Interviewer: The target is the YozE SAM-like domain-containing protein from Clostridium.

Target sequence: MNRIILVDEKTTFRQWIVKSYLDNNPRGDLARDVLKDVNFPNTHDYSEMVDYLRYKKACKEAMDVFRSSYRTFAKLKGLD

Starting nanobody, numbered sequentially along the chain: EVQLVESGGGLVQAGGSLRLSCVASGITIGNHLLAWYRQPPGNERDWVATIYNENTLYADSVKGRFTVSRDNAKNTLYLQMNSLEPEDTATYYCWDFNNDIWGQGTLVTVSS

Computed backbone of the complex, before any changes:
Amino acid sequence: MNRIILVDEKTTFRQWIVKSYLDNNPRGDLARDVLKDVNFPNTHDYSEMVDYLRYKKACKEAMDVFRSSYRTFAKLKGLD
Amino acid sequence: EVQLVESGGGLVQAGGSLRLSCVASGITIGNHLLAWYRQPPGNERDWVATIYNENTLYADSVKGRFTVSRDNAKNTLYLQMNSLEPEDTATYYCWDFNNDIWGQGTLVTVSS
Repeated sequence: MNRIILVDEKTTFRQWIVKSYLDNNPRGDLARDVLKDVNFPNTHDYSEMVDYLRYKKACKEAMDVFRSSYRTFAKLKGLD
Repeated sequence: EVQLVESGGGLVQAGGSLRLSCVASGITIGNHLLAWYRQPPGNERDWVATIYNENTLYADSVKGRFTVSRDNAKNTLYLQMNSLEPEDTATYYCWDFNNDIWGQGTLVTVSS
């Protein structure tokens, strides 16, 4: 499969999302939340991050932003 | 091996100033997303400030008093802390998000 990989394979979602910390939009809000939360999982495991956000009682809107942001992240890494 | 080492902490009276340094070795930090955190005694680490390229962001509690900067020639991240208050007492850590590494911390104690 010949894909242009826009994000290094070693980069985790946490490492990627915090770079949006200045964006004035919901993705930027997520980035700032992740930046402030040292316990946000630094993992490649999507389910671990979902479980963490549920443990922290993230609202529906925050969960929707996470899922949307993760979909973008996965596309840029060439992941499904 | 990649390492971050914080320094510049110490005992200072309220209203005083300190400048913290975070020296990186084994990597070049010039375009990395870097941040300062602090851990007050008996508490969790709190975010203090972030710098990425030329852009900075500060926690509300330190805005206007603290300035984050970096010197790429010295491979060093700085935190200038002015108008220090007793609630600023903490161990201060730097973090390189690109490499997901922390320094070992430097203690700042602000006395009344």

Designer: Every structure and outcome here is computed, and none rests on a binding measurement.

Interviewer: What happens when the nanobody takes Tyr52Glu and Asn55Tyr in CDR2, with Asp100Val in CDR3?

Designer: That design comes out behind the starting nanobody in the prediction. Glu52 still reaches the target's Tyr21 but gives up packing against Lys19. Tyr55 stays against the target's Leu22 while losing the backbone hydrogen bond to Tyr21. Val100 rests on the target's Gln15 and cannot replace aspartate's salt bridge to Arg14 or hydrogen bond to Asn42. Elsewhere, the binder's Asn98 gains a bond to Lys19 and its Leu57 leaves Arg32. No single substitution can be blamed.

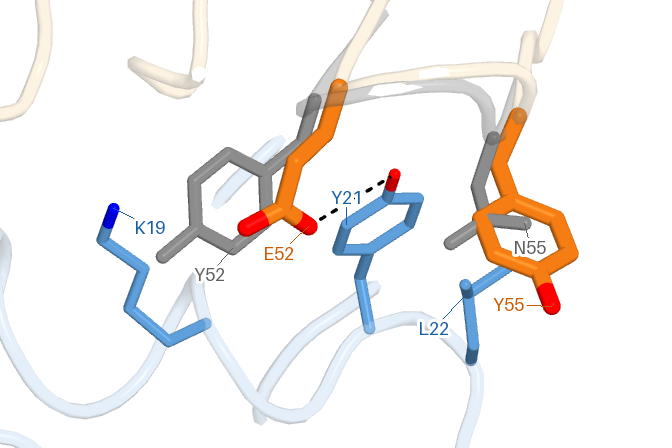
Tyr52Glu and Asn55Tyr beside target Lys19, Tyr21 and Leu22, with old side chains gray, new ones orange and target residues blue. Each close-up shows one of several predicted models, with close polar atoms joined by dashes; some don't hold up in repeat predictions, and the text doesn't count them.

Interviewer: And Phe97Tyr, in CDR3?

Designer: It also comes out behind, so the starting nanobody remains the parent. Like phenylalanine, tyrosine lies against the target's Val18 and Leu35 and bonds to Gln15 through its backbone. It even adds a hydrogen bond to the backbone of Leu35, so the contacts don't explain the setback.

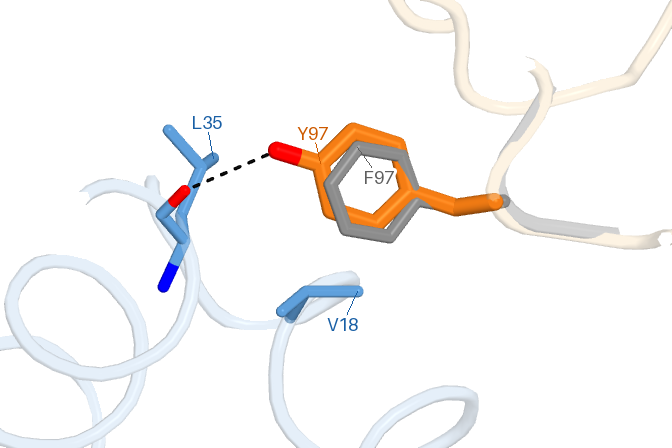
Phe97Tyr with target Val18 and Leu35.

Interviewer: How about Tyr52Arg, Leu57Tyr and Asn99Asp together?

Designer: The prediction puts that about level with the parent, which stays. Arg52 preserves tyrosine's contacts with the target's Lys19 and Tyr21, but brings a positive charge near the lysine. Tyr57, in CDR2, extends leucine's reach from Tyr21 and Arg32 to Leu35 and Lys36. Binder position 99 only grazes Gln15 either way. Extra packing and charge repulsion may cancel, though neither is isolated.

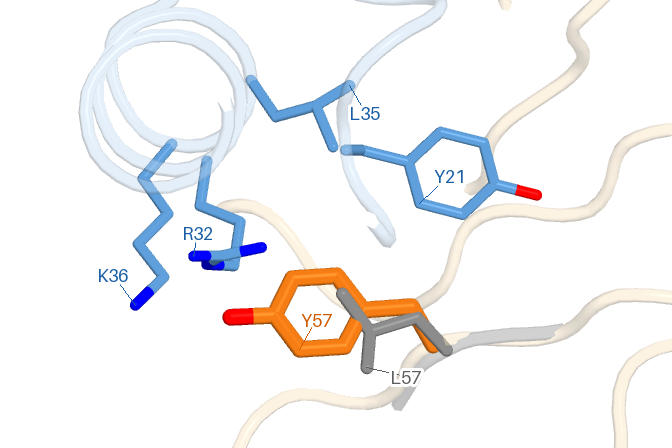
Leu57Tyr among target Tyr21, Arg32, Leu35 and Lys36.

Interviewer: What does Asp100Glu do on its own?

Designer: It comes out far behind in the prediction. The binder's aspartate pairs with the target's Arg14 and hydrogen-bonds to Asn42, whereas the glutamate design has no reliable modelled placement on the target. The charge is the same, so I infer that the extra methylene suits this site poorly.

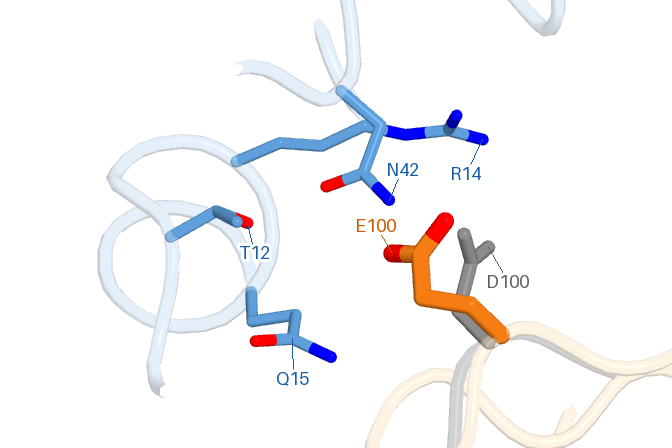
Asp100Glu near target Thr12, Arg14, Gln15 and Asn42.

Interviewer: How does Tyr52Phe compare?

Designer: About even, and the parent is unchanged. Phenylalanine sits against the target's Lys19 and Tyr21 just as tyrosine does. The hydrogen bond to Tyr21 survives because it comes from the binder's backbone. The hydroxyl appears dispensable.

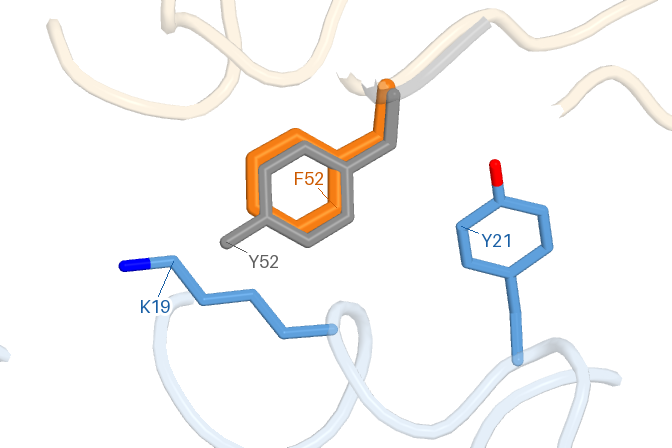
Tyr52Phe with target Lys19 and Tyr21.

Interviewer: What about Asn99Arg, in CDR3?

Designer: The prediction hardly moves, so it isn't carried forward. Both side chains merely brush the target's Gln15. With so little contact, this binder position seems to tolerate a change in both size and charge.

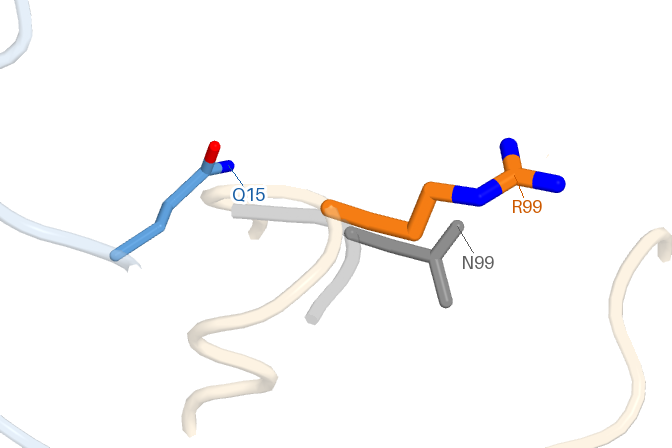
Asn99Arg near target Gln15.

Interviewer: Take one substitution in each CDR: Ile29Leu, Asn55Arg and Asn98Glu.

Designer: That design comes out ahead in the prediction and becomes the parent. Binder position 29 has no lasting contact before or after. Arg55 keeps asparagine's backbone bond to the target's Tyr21 and its packing on Leu22. The visible difference is at 98, where asparagine only skims the target's Gln15, while glutamate bonds to it through the backbone and forms a salt bridge with Lys19. That charge pair is a plausible cause, but three residues change at once.

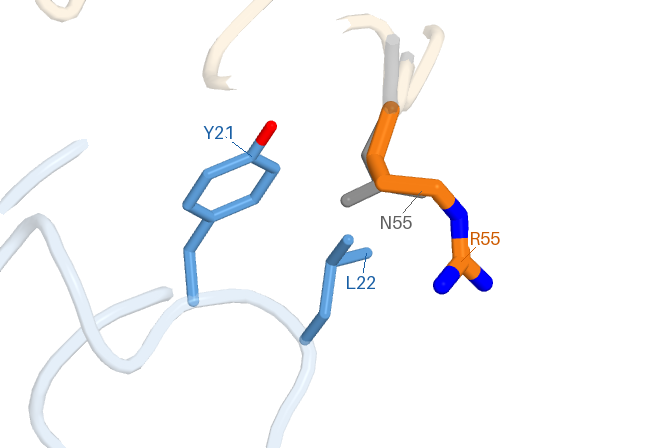
Asn55Arg beside target Tyr21 and Leu22.

Interviewer: From that parent, what does Glu98Thr do?

Designer: It comes out behind, and Glu98 stays. Threonine retains the backbone bond to the target's Gln15, but it is short and neutral, and the salt bridge to Lys19 disappears. This single substitution supports the idea that an acid reaching that lysine helps predicted binding.

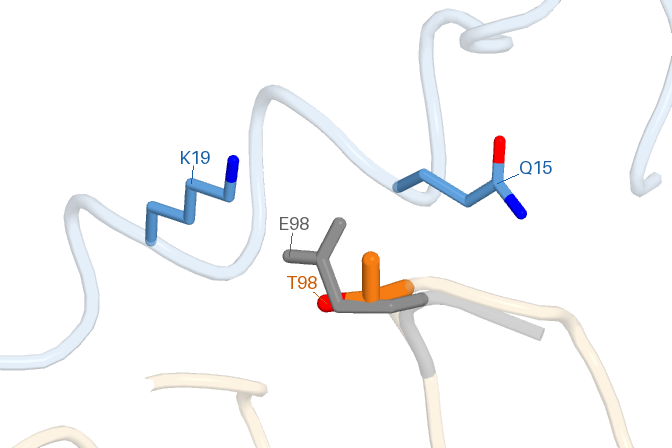
Glu98Thr with target Gln15 and Lys19.

Interviewer: How does Thr50Ile, in CDR2, fare?

Designer: The prediction leaves it far behind the parent. Isoleucine touches the target's Tyr21 and Leu35, as threonine does, but its neighbours suffer. The binder's Leu33 and Tyr52 both stop packing against Tyr21, and Tyr52 loses its backbone bond there. A bulkier residue at 50 probably disturbs how the binder fits around that tyrosine.

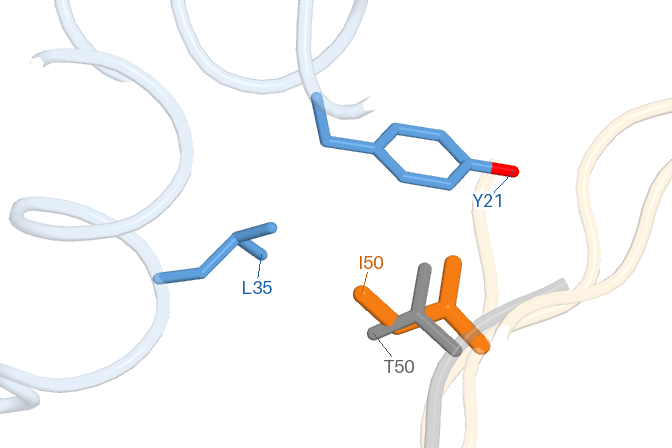
Thr50Ile beside target Tyr21 and Leu35.

Interviewer: And Thr50Lys?

Designer: That too comes out far behind. Where threonine nestles against the target's Tyr21 and Leu35, lysine leaves the model without a dependable binding arrangement. There are no new contacts to interpret, but a long, charged side chain is likely hard to accommodate on this largely nonpolar patch.

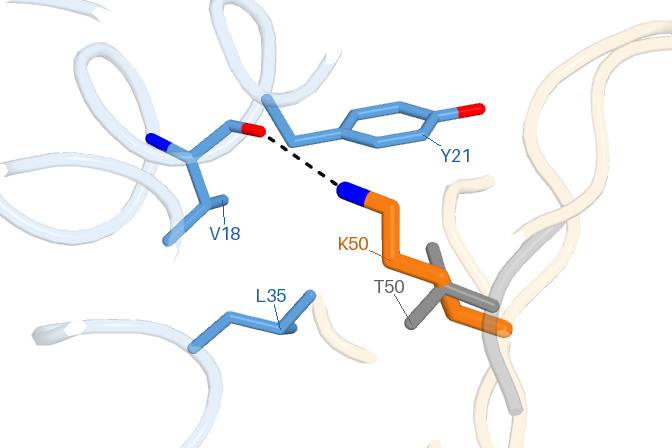
Thr50Lys near target Val18, Tyr21 and Leu35.

Interviewer: What comes of combining Tyr52His, Thr56Asn and Asp100Arg?

Designer: The combination comes out behind in the prediction. His52 holds on to the target's Tyr21 but loses Lys19, and binder position 56 stays at the fringe of Tyr21 and Leu22. Arg100 trades aspartate's hydrogen bond to Asn42 for contact with Gln15, and the binder's Trp95 comes away from Arg14. A positive charge near that target arginine may be unwelcome, but its effect can't be separated from histidine's.

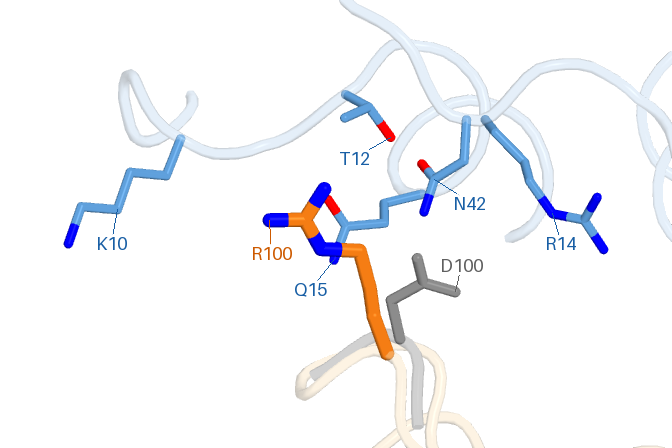
Asp100Arg near target Lys10, Thr12, Arg14, Gln15 and Asn42.

Interviewer: Where does Tyr52Trp land?

Designer: Ahead in the prediction, making it the new parent. The partners are unchanged: tryptophan packs against the target's Lys19 and Tyr21 and keeps the backbone bond to Tyr21. Its broader ring may cover the lysine's hydrocarbon stem and the tyrosine more fully, though that is an inference.

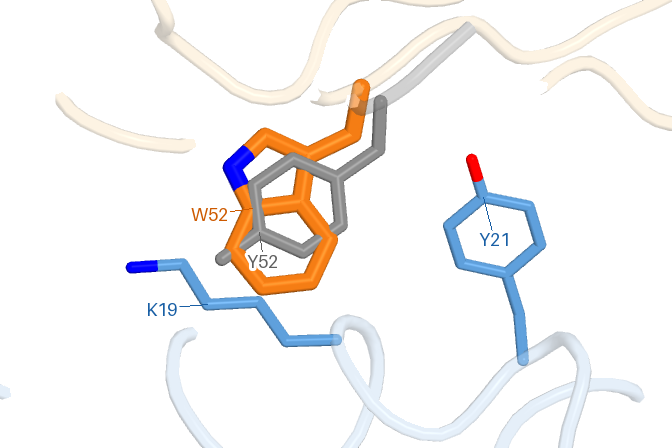
Tyr52Trp with target Lys19 and Tyr21.

Interviewer: What if Trp52Gln follows?

Designer: The design comes out behind, so tryptophan stays. Glutamine maintains both interactions with the target's Tyr21 but no longer lies against Lys19. The designs carrying glutamate or histidine at 52 lose that same contact and also trail, while those with phenylalanine, arginine or tryptophan keep it and hold level or gain. Some include other substitutions, but the pattern suggests that spanning both target residues matters.

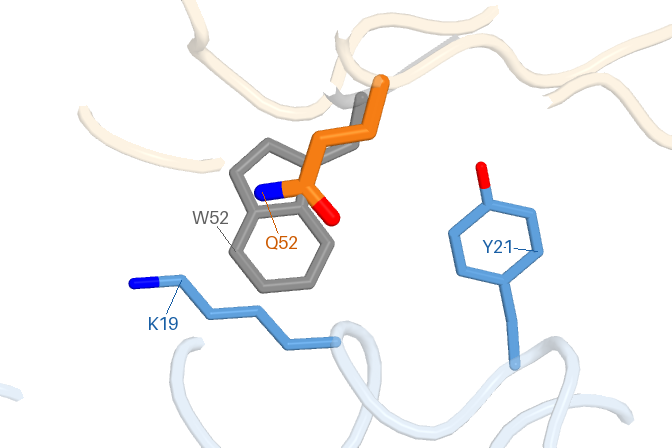
Trp52Gln with target Lys19 and Tyr21.

Interviewer: How does the prediction treat Phe97Asn?

Designer: It comes out far ahead and takes over as the parent. The binder gives up phenylalanine's packing against the target's Val18 and Leu35. Asparagine keeps the existing backbone bond to Gln15, packs against that residue and adds a hydrogen bond to Gln15's own backbone. A compact amide may let CDR3 settle against this target helix better than a ring does. Since Tyr97 also adds a hydrogen bond yet falls behind, size and the bond's location probably matter more than polarity alone.

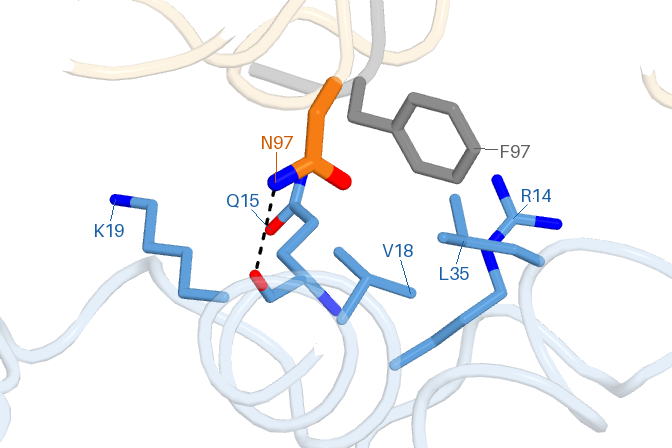
Phe97Asn among target Arg14, Gln15, Val18, Lys19 and Leu35.

Interviewer: What about Asn31Gly, in CDR1?

Designer: It comes out roughly level, and the parent keeps Asn31. Neither residue makes persistent contact with the target. The salt bridge between the binder's Asp100 and the target's Arg14 drops out of this model without an evident cost, so that bridge alone may not explain the preference for aspartate.

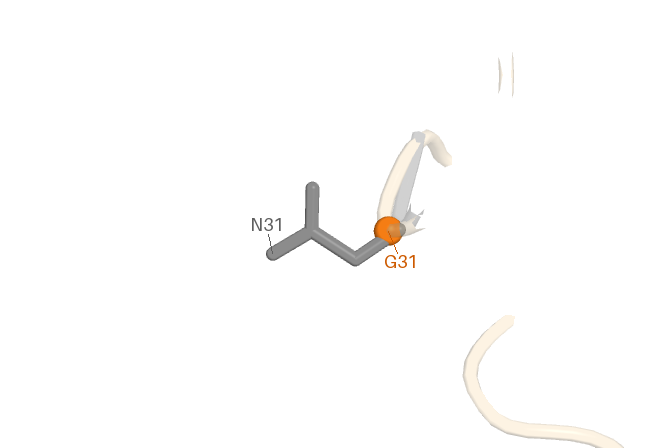
Asn31Gly, with no target residue close enough to be drawn.

Interviewer: What does Thr50Leu give?

Designer: A design that comes out behind in the prediction. In this parent threonine touches only the target's Tyr21, and leucine adds Leu35. However, the binder's framework Trp47 loses Leu35, Trp52 loses its backbone bond to Tyr21, and Leu57 loses Leu22. As with isoleucine, added bulk seems to come at the neighbours' expense, so Thr50 stays.

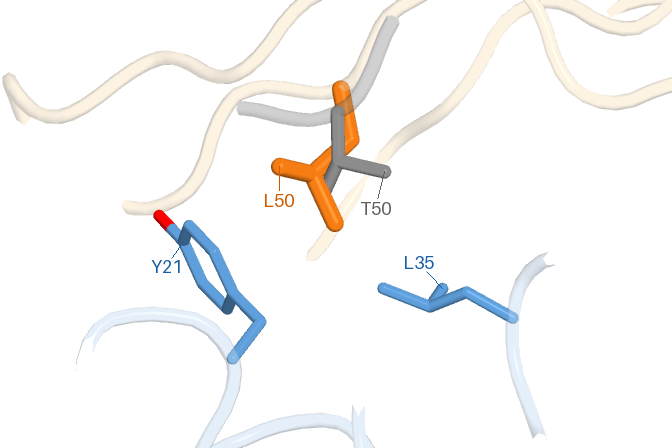
Thr50Leu beside target Tyr21 and Leu35.

Interviewer: And Asn97Trp?

Designer: It comes out far behind the parent. Tryptophan spreads over the target's Arg14, Val18, Val34, Leu35 and Val38, and the binder's Thr50 picks up Leu35. Yet all of asparagine's interactions with Gln15 vanish, including the backbone bond that phenylalanine and tyrosine both make. Broad hydrophobic contact apparently cannot make up for losing that anchor.

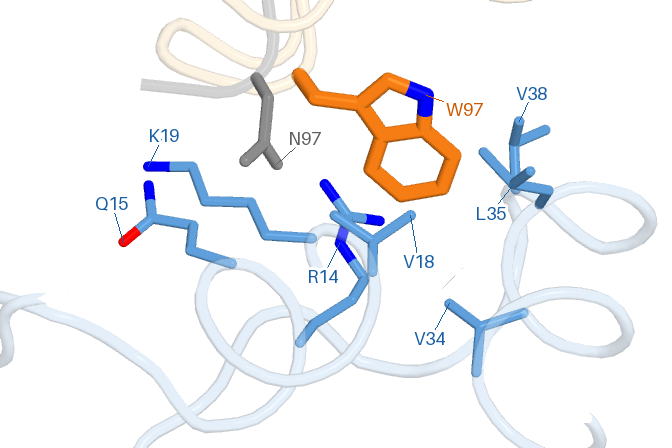
Asn97Trp among target Arg14, Gln15, Val18, Lys19, Val34, Leu35 and Val38.

Interviewer: Which design is best overall?

Designer: The one carrying Ile29Leu, Tyr52Trp, Asn55Arg, Phe97Asn and Asn98Glu. It comes out far ahead of the starting nanobody in the prediction, with a confidently modelled interface.

Its sequence is: EVQLVESGGGLVQAGGSLRLSCVASGITLGNHLLAWYRQPPGNERDWVATIWNERTLYADSVKGRFTVSRDNAKNTLYLQMNSLEPEDTATYYCWDNENDIWGQGTLVTVSS

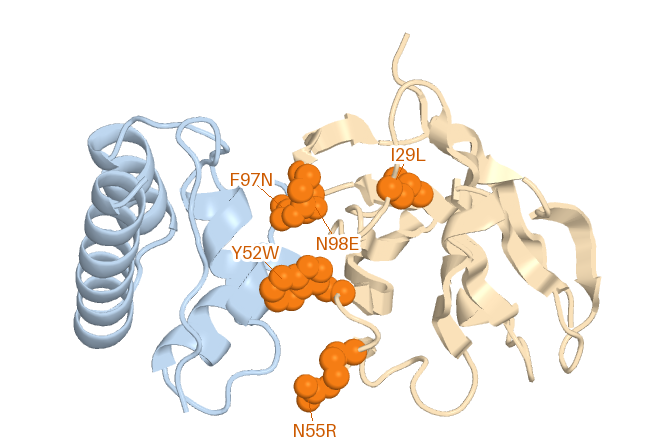
The final complex, with the target pale blue, the binder pale orange and side chains that differ from the start shown as orange spheres.

Interviewer: So what does this target want from a binder?

Designer: Along the target helix bearing Arg14, Gln15 and Lys19, the predictions favor well-placed polar side chains from CDR3. That means a compact amide at 97 to bond with Gln15, glutamate at 98 to pair with Lys19, and the short aspartate at 100 to meet Arg14 and nearby Asn42.

Around the target's Tyr21 loop, they favor close packing: a broad aromatic at binder position 52, preferably tryptophan, spanning Lys19 and Tyr21, with a small threonine at 50. The binder's Leu33, Arg55 and Leu57 complete that patch, while its framework Tyr37, Trp47 and Trp102 cover the target's Leu35, Lys36 and Val38. None of those six is varied alone, so their preferences are less certain. Binder positions 31 and 99 appear tolerant.

The predictions argue against larger residues at 50, rings at 97, side chains at 52 that let go of Lys19, dropping the acid at 98 and lengthening the one at 100. Extra contacts are a poor trade when they displace the hydrogen bonds to the target's Gln15 and Tyr21.